# Mutating a nanobody against PHIKZ186

Our target is PHIKZ186: MSIETTKKFIETHNLNEKVSMSDAGVFEIPDGLFEEVVLQPAGVTAEQYAQVHEGAGQLAAAVSYVFAEKAAPYMKENESIAELGYSYNAGGATVSGIIDRSGALVTVVDTKYKSSAMTDVVESVASFFEDVNS

Our starting nanobody, numbered sequentially like the target, is: EVQLVESGGGLVQPGGSLRLSCAASGRTSDILLMGWFRQAPGQEREFVALISWSGRFTDYSDSAKGRFTISRDNAKNTVYLQMNSLKPEDTGVYFCAAATRSETYLSYWGQGTQVTVSS

In silico complex, binder last:
Amino acid sequence: MSIETTKKFIETHNLNEKVSMSDAGVFEIPDGLFEEVVLQPAGVTAEQYAQVHEGAGQLAAAVSYVFAEKAAPYMKENESIAELGYSYNAGGATVSGIIDRSGALVTVVDTKYKSSAMTDVVESVASFFEDVNS
Amino acid sequence: EVQLVESGGGLVQPGGSLRLSCAASGRTSDILLMGWFRQAPGQEREFVALISWSGRFTDYSDSAKGRFTISRDNAKNTVYLQMNSLKPEDTGVYFCAAATRSETYLSYWGQGTQVTVSS
Repeated sequence: MSIETTKKFIETHNLNEKVSMSDAGVFEIPDGLFEEVVLQPAGVTAEQYAQVHEGAGQLAAAVSYVFAEKAAPYMKENESIAELGYSYNAGGATVSGIIDRSGALVTVVDTKYKSSAMTDVVESVASFFEDVNS
Repeated sequence: EVQLVESGGGLVQPGGSLRLSCAASGRTSDILLMGWFRQAPGQEREFVALISWSGRFTDYSDSAKGRFTISRDNAKNTVYLQMNSLKPEDTGVYFCAAATRSETYLSYWGQGTQVTVSS
């Protein structure tokens, strides 16, 4: 699976417009994003795990990508910030992620939502941070 | 590598409090994130709380919000979970976990400490 799959997912769901980094360094993720992007298109409830597993992993990877892309310029302008984080609710489970000034991204998701899309994102986002500490 | 050792578990009555500790050792400068998870018998492990190494970012599961507080002590390389208003459903083995800068997900886990909330 390539980073281009994640980029297409971001475009398809307009995630760049739905999520944002505030002036205070809070990554804003709207309530109900998981329901809108994963559950409604699949026509299922969160209890139907097998049918949401892939979509949940794709959303977590996509959110992490957009988060990293917006975090890098924020950290460049705010040199005292050592790391930034995000979280959102996914059908009662929490998805969270943390990125530091080097672009090292780590995420906490339910193990059944892990995906290769996230691995591709982790490998890709460090390039956003090349100028952060300059 | 990183080693994690939990302590502070025990038996407590409903409504009581406990403070769990997780002491990190080894290459602690690589740690980006630490968290707490729990597992009751016959159930999947579930997220409780996390904290970034700087302490700036924290998050909690819905069941932990308002009752549990995660915190850290930089001088001791230790993360705490203060658990108040404990309920029988909080019973389980509580695990400390950590991720380093080279990992996508949590890679280091402690041995677990038992918490039992019972009359």

Every structure here, and every gain or loss in binding, is computed rather than measured.

## p.Ser54Phe and p.Arg56Trp

With p.Ser54Phe and p.Arg56Trp, both in CDR2, the complex is predicted to form more readily. Ser54 hydrogen-bonds to the target's Glu83, while Arg56 only grazes the surface. After the swap, Phe54 rests on target Ala82 and Glu83, Trp56 covers Ser80 through Glu83, and both hydrogen-bond to Glu83 through backbone atoms, as does the binder's Trp53. The broad rings probably add packing while preserving polar contact, though we cannot divide the credit. We carry both forward as the running best.

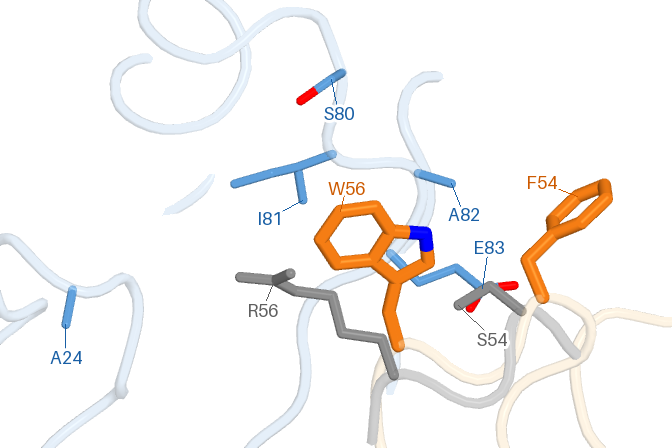
Here are p.Ser54Phe and p.Arg56Trp beside target Ser80 through Glu83, with old side chains gray, new ones orange and target residues blue. Throughout, dashed lines are the polar contacts of just the one model drawn; a bond that most other predictions lack is treated as absent in the text.

## p.Leu50Ile and p.Thr104Lys

The predicted affinity of the p.Leu50Ile, p.Thr104Lys variant falls far below the running best. In CDR2, Leu50 lies against target Ile98 and Val108, whereas isoleucine, branching nearer the backbone, hardly reaches the target. In CDR3, Lys104 loses threonine's backbone-to-backbone hydrogen bond with target Thr107, and the binder's Tyr105 loses its bond to target Ser115. Either loosened patch could explain the drop.

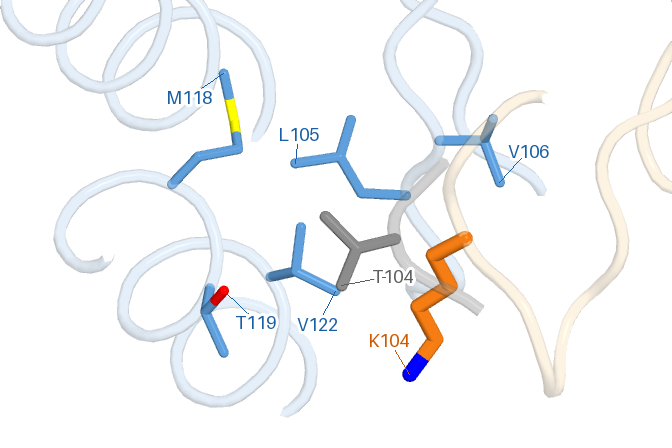
We see p.Thr104Lys near target Val106, Met118 and Val122.

## p.Leu32Asp and p.Ser52Pro

If we make p.Leu32Asp and p.Ser52Pro, binding is expected to be much poorer. The variant cannot be placed reliably, so we reason from the old contacts. Leu32, in CDR1, touches target Ile98, Asp100, Ala104 and Val106, so aspartate would bring charge to a largely nonpolar patch, beside another acid. Proline also removes the hydroxyl of Ser52, which hydrogen-bonds to target Glu83.

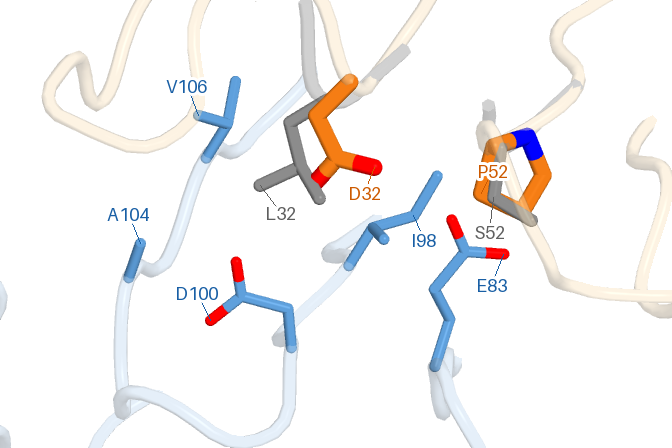
Laid onto the earlier pose, p.Leu32Asp and p.Ser52Pro appear with target Glu83, Ile98 and Asp100.

## p.Phe54Asn and p.Gly55Tyr

Upon p.Phe54Asn and p.Gly55Tyr, the modelled complex forms far less readily, and its geometry is uncertain. Asparagine gives up the ring over target Ala82 and Glu83. Gly55 makes a backbone hydrogen bond to that same glutamate, and tyrosine may not allow the loop shape this needs.

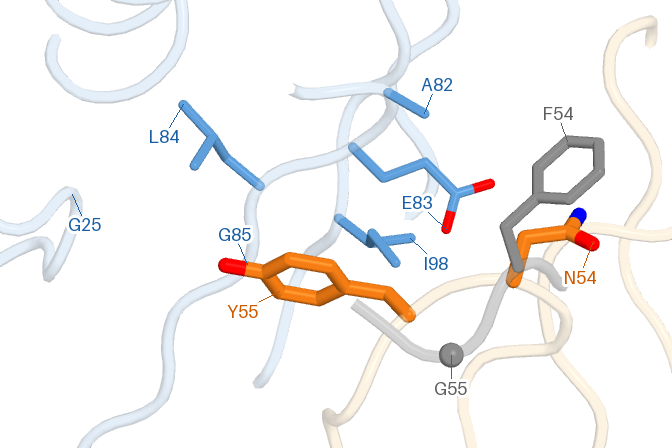
This view shows p.Phe54Asn and p.Gly55Tyr with target Ala82 through Gly85.

## p.Thr100Asp and p.Leu106Ile

Computed affinity decreases sharply with p.Thr100Asp and p.Leu106Ile in CDR3. In the running best, Thr100 just brushes target Val106, and the binder's Leu106 leans on target Val108. Added charge or altered branching might disturb the loop, but without a dependable new structure, these modest contacts don't explain so large a loss.

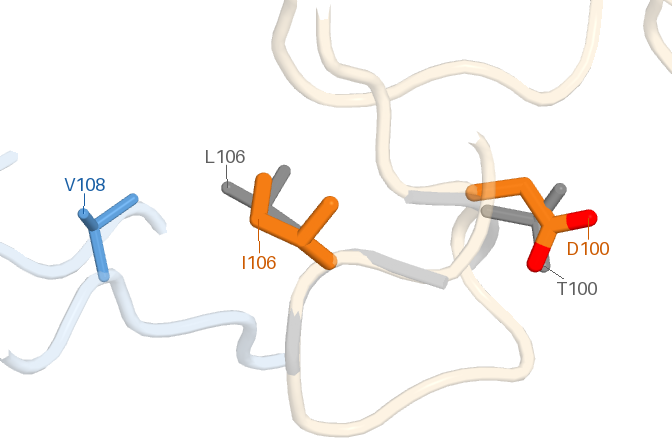
Here p.Thr100Asp and p.Leu106Ile are drawn with target Val108.

## p.Leu32Phe and p.Leu106Phe

If we introduce p.Leu32Phe and p.Leu106Phe, binding is predicted to be much weaker, with no trustworthy arrangement of the complex. Both side chains stay hydrophobic, so shape is the likelier problem. A rigid ring may fit poorly where a leucine meets target Ile98 and Val106, or Val108.

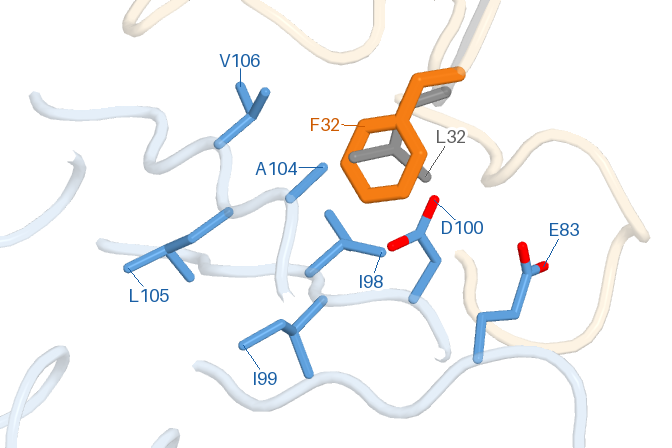
We see p.Leu32Phe among target Ile98, Asp100 and Val106.

## p.Ser52Arg and p.Phe54Leu

With p.Ser52Arg and p.Phe54Leu, the complex is expected to form far less readily. You might think arginine would suit target Glu83, but the small Ser52 already fits against that residue and target Ile98, so there may be little room. Leucine also trades away the flat face of Phe54. The new contacts remain unresolved.

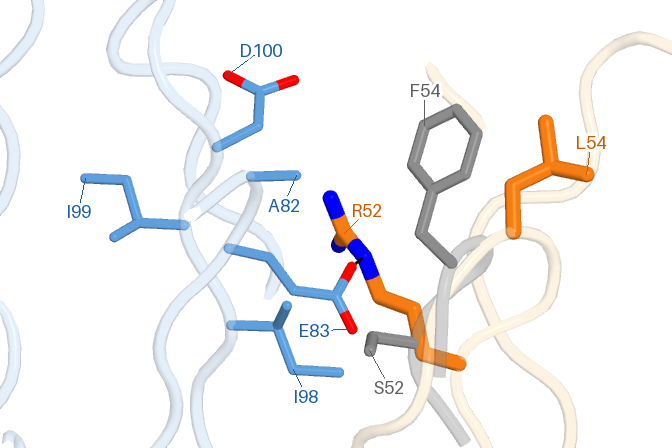
This view places p.Ser52Arg and p.Phe54Leu beside target Ala82, Glu83 and Ile98.

## p.Trp53His and p.Leu106Trp

The p.Trp53His, p.Leu106Trp variant's predicted affinity decreases. His53 keeps the backbone bond to target Glu83, and Trp106 reaches target Asp110 as well as Val108. But CDR1 pays: Leu32 leaves target Ile98 and Asp100, and Leu33 leaves target Val106. Perhaps the larger ring shifts how the whole binder sits.

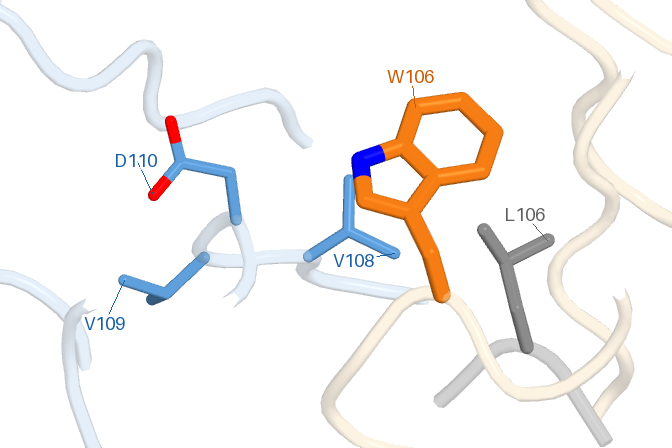
Here is p.Leu106Trp with target Val108, Val109 and Asp110.

## p.Leu32Asp and p.Tyr105Phe

If we combine p.Leu32Asp with p.Tyr105Phe, predicted binding is far poorer, and no clear binding mode emerges. Aspartate again risks repulsion from target Asp100. In CDR3, Tyr105 nestles against target Val109, Lys114 and Met118 and hydrogen-bonds to the backbone of Ser115. Phenylalanine, lacking the hydroxyl, would presumably lose that bond.

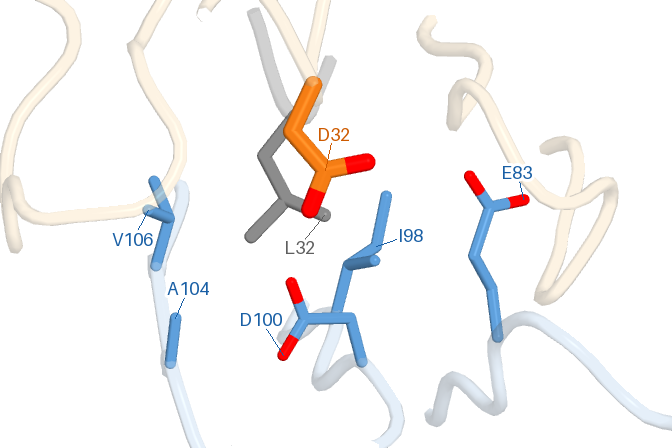
On the earlier pose, p.Leu32Asp is shown with target Ile98, Asp100 and Val106.

## p.Leu32Met and p.Trp56Phe

Upon p.Leu32Met and p.Trp56Phe, the complex is computed to form less readily. Methionine keeps leucine's contacts and adds target Ile99. The smaller Phe56, however, no longer covers target Ser80 and Ile81, and the binder's Leu50 comes off target Ile98. This suggests that tryptophan's reach matters, although the step doesn't isolate it.

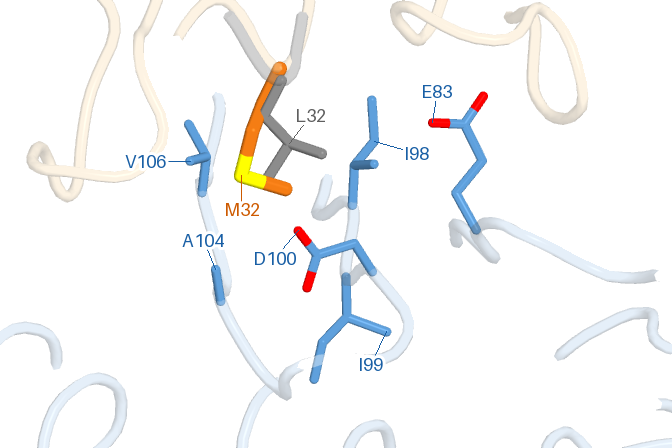
We see p.Leu32Met beside target Ile98, Ile99 and Asp100.

## p.Leu33Glu and p.Ser52Asp

Modelled affinity drops steeply for p.Leu33Glu with p.Ser52Asp. The variant's placement is unreliable, but the old contacts suggest two problems. Glutamate would put charge where Leu33 meets the target's hydrophobic Ile98, Val106 and Val108, and Asp52 would face the like charge of target Glu83.

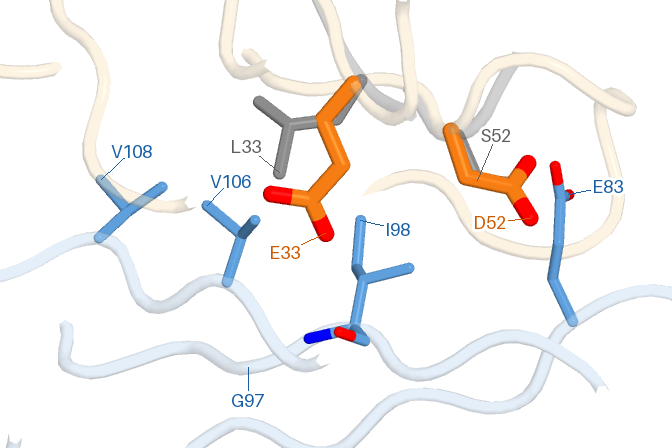
Overlaid on the earlier pose, p.Leu33Glu and p.Ser52Asp appear with target Glu83, Ile98 and Val108.

## p.Gly55Tyr and p.Thr100Asn

If we make p.Gly55Tyr and p.Thr100Asn, binding is expected to be much worse, with no well-defined complex. Tyrosine may again distort the CDR2 backbone around target Glu83. Yet both steps with Tyr55 carry a second mutation, and Thr100, despite its faint contact with target Val106, could help shape CDR3.

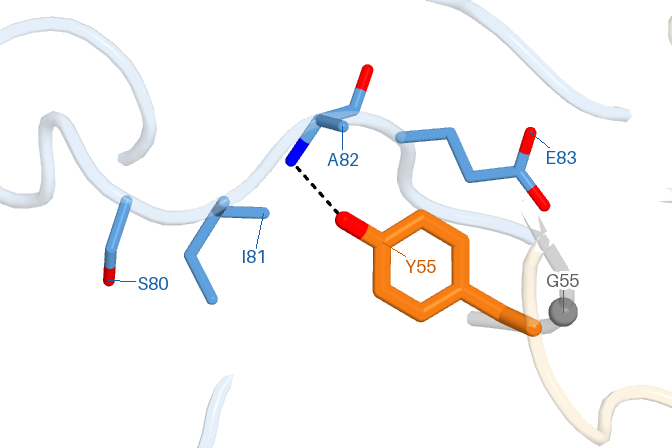
This view shows p.Gly55Tyr with target Ser80 through Glu83.

## p.Leu32Tyr and p.Tyr105Ser

With p.Leu32Tyr and p.Tyr105Ser, the predicted complex forms far less readily, and we cannot trust its orientation. Tyr32 may crowd the patch around target Ile98, while Ser105 is probably too short to span target Val109, Lys114 and Met118 as tyrosine does.

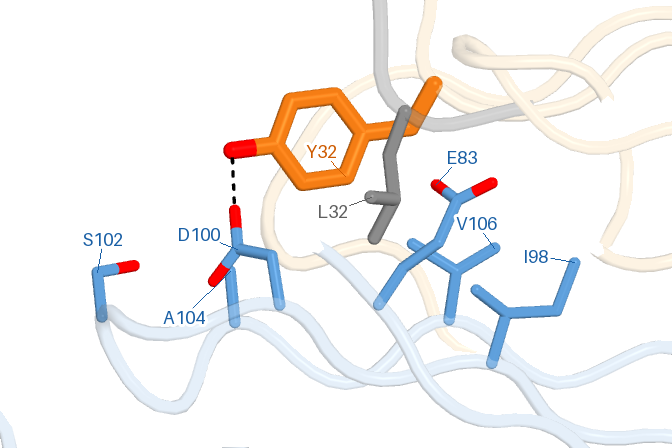
Here is p.Leu32Tyr near target Ile98, Asp100 and Ser102.

## p.Asp59Thr and p.Glu103Asp

The p.Asp59Thr, p.Glu103Asp variant's predicted affinity increases. In CDR2, Asp59 hydrogen-bonds to target Ser87 and Ser96. Threonine keeps only the Ser87 bond, but also packs against that residue and sheds a charge that may be costly to bury. In CDR3, position 103 only skims target Leu105 and Val106, before and after. Elsewhere, the binder's Tyr105 gains contact with target Thr107, while its Leu32 loses target Ala104. Either mutation could be responsible, and both join the running best.

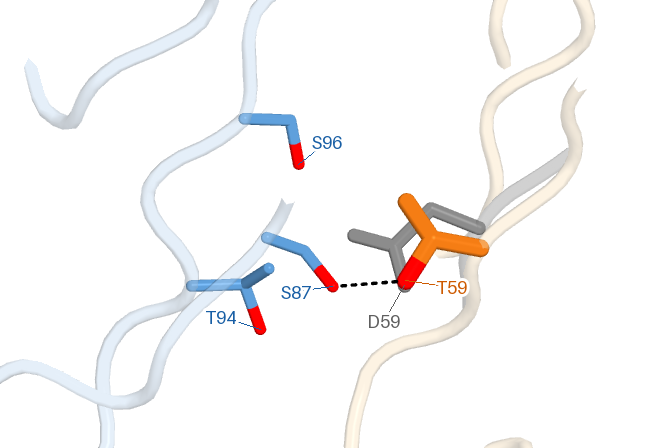
We see p.Asp59Thr with target Ser87, Thr94 and Ser96.

## p.Leu32Tyr and p.Ala99Pro

If we add p.Leu32Tyr and p.Ala99Pro, binding is predicted to be far poorer than for the new running best. No convincing fit emerges. Tyrosine may again be too bulky for leucine's place, and proline could bend CDR3 where Ala99 meets target Val106.

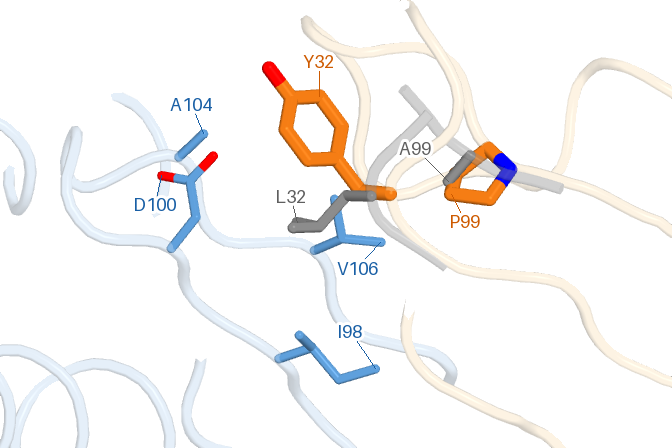
Here p.Leu32Tyr and p.Ala99Pro appear with target Ile98, Asp100 and Val106.

## p.Gly55Arg and p.Tyr105Ser

Upon p.Gly55Arg and p.Tyr105Ser, the complex is expected to form much less readily, and its structure is uncertain. Arginine sacrifices glycine's flexibility beside target Glu83, while serine removes the ring lying against target Thr107, Val109, Lys114 and Met118. Both loops may lose their grip.

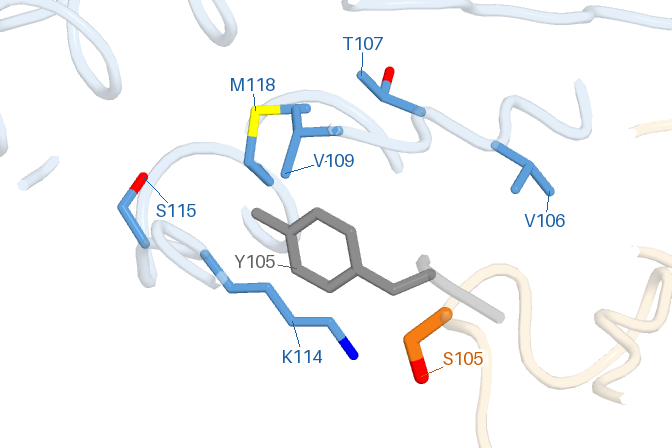
This view shows p.Tyr105Ser with target Val109, Lys114, Ser115 and Met118.

## What PHIKZ186 wants from a binder

Our best design carries p.Ser54Phe, p.Arg56Trp, p.Asp59Thr and p.Glu103Asp. It is predicted to bind far better than the start, with a confidently modelled interface.

Its sequence is: EVQLVESGGGLVQPGGSLRLSCAASGRTSDILLMGWFRQAPGQEREFVALISWFGWFTTYSDSAKGRFTISRDNAKNTVYLQMNSLKPEDTGVYFCAAATRSDTYLSYWGQGTQVTVSS

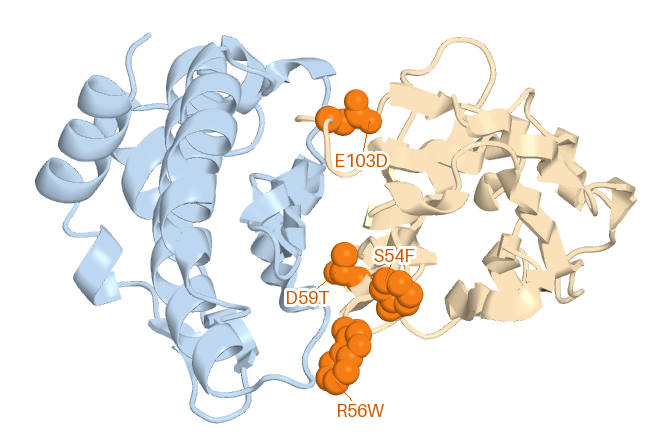
The whole complex shows the target in pale blue, the binder in pale orange and the mutated side chains as orange spheres.

So what do the predictions favor? Our mutations come in pairs, so each single-position lesson is an inference. Over the target's hydrophobic strand residues Ile98, Val106 and Val108, they favor leucines at binder positions 32, 33, 50 and 106. Around target Glu83, they favor a CDR2 with small Ser52 and Gly55 alongside aromatic Phe54 and Trp56. Facing target Ser87, they favor neutral, polar Thr59, at least together with Asp103.

In CDR3, the favored design keeps Arg101's salt bridge to target Asp100, Thr104's backbone pairing with target Thr107, and both the ring and hydroxyl of Tyr105. The predictions argue against acids facing the hydrophobic patch or Glu83, rings in place of Leu32 or Leu106, and bulk or proline where these loops use small residues.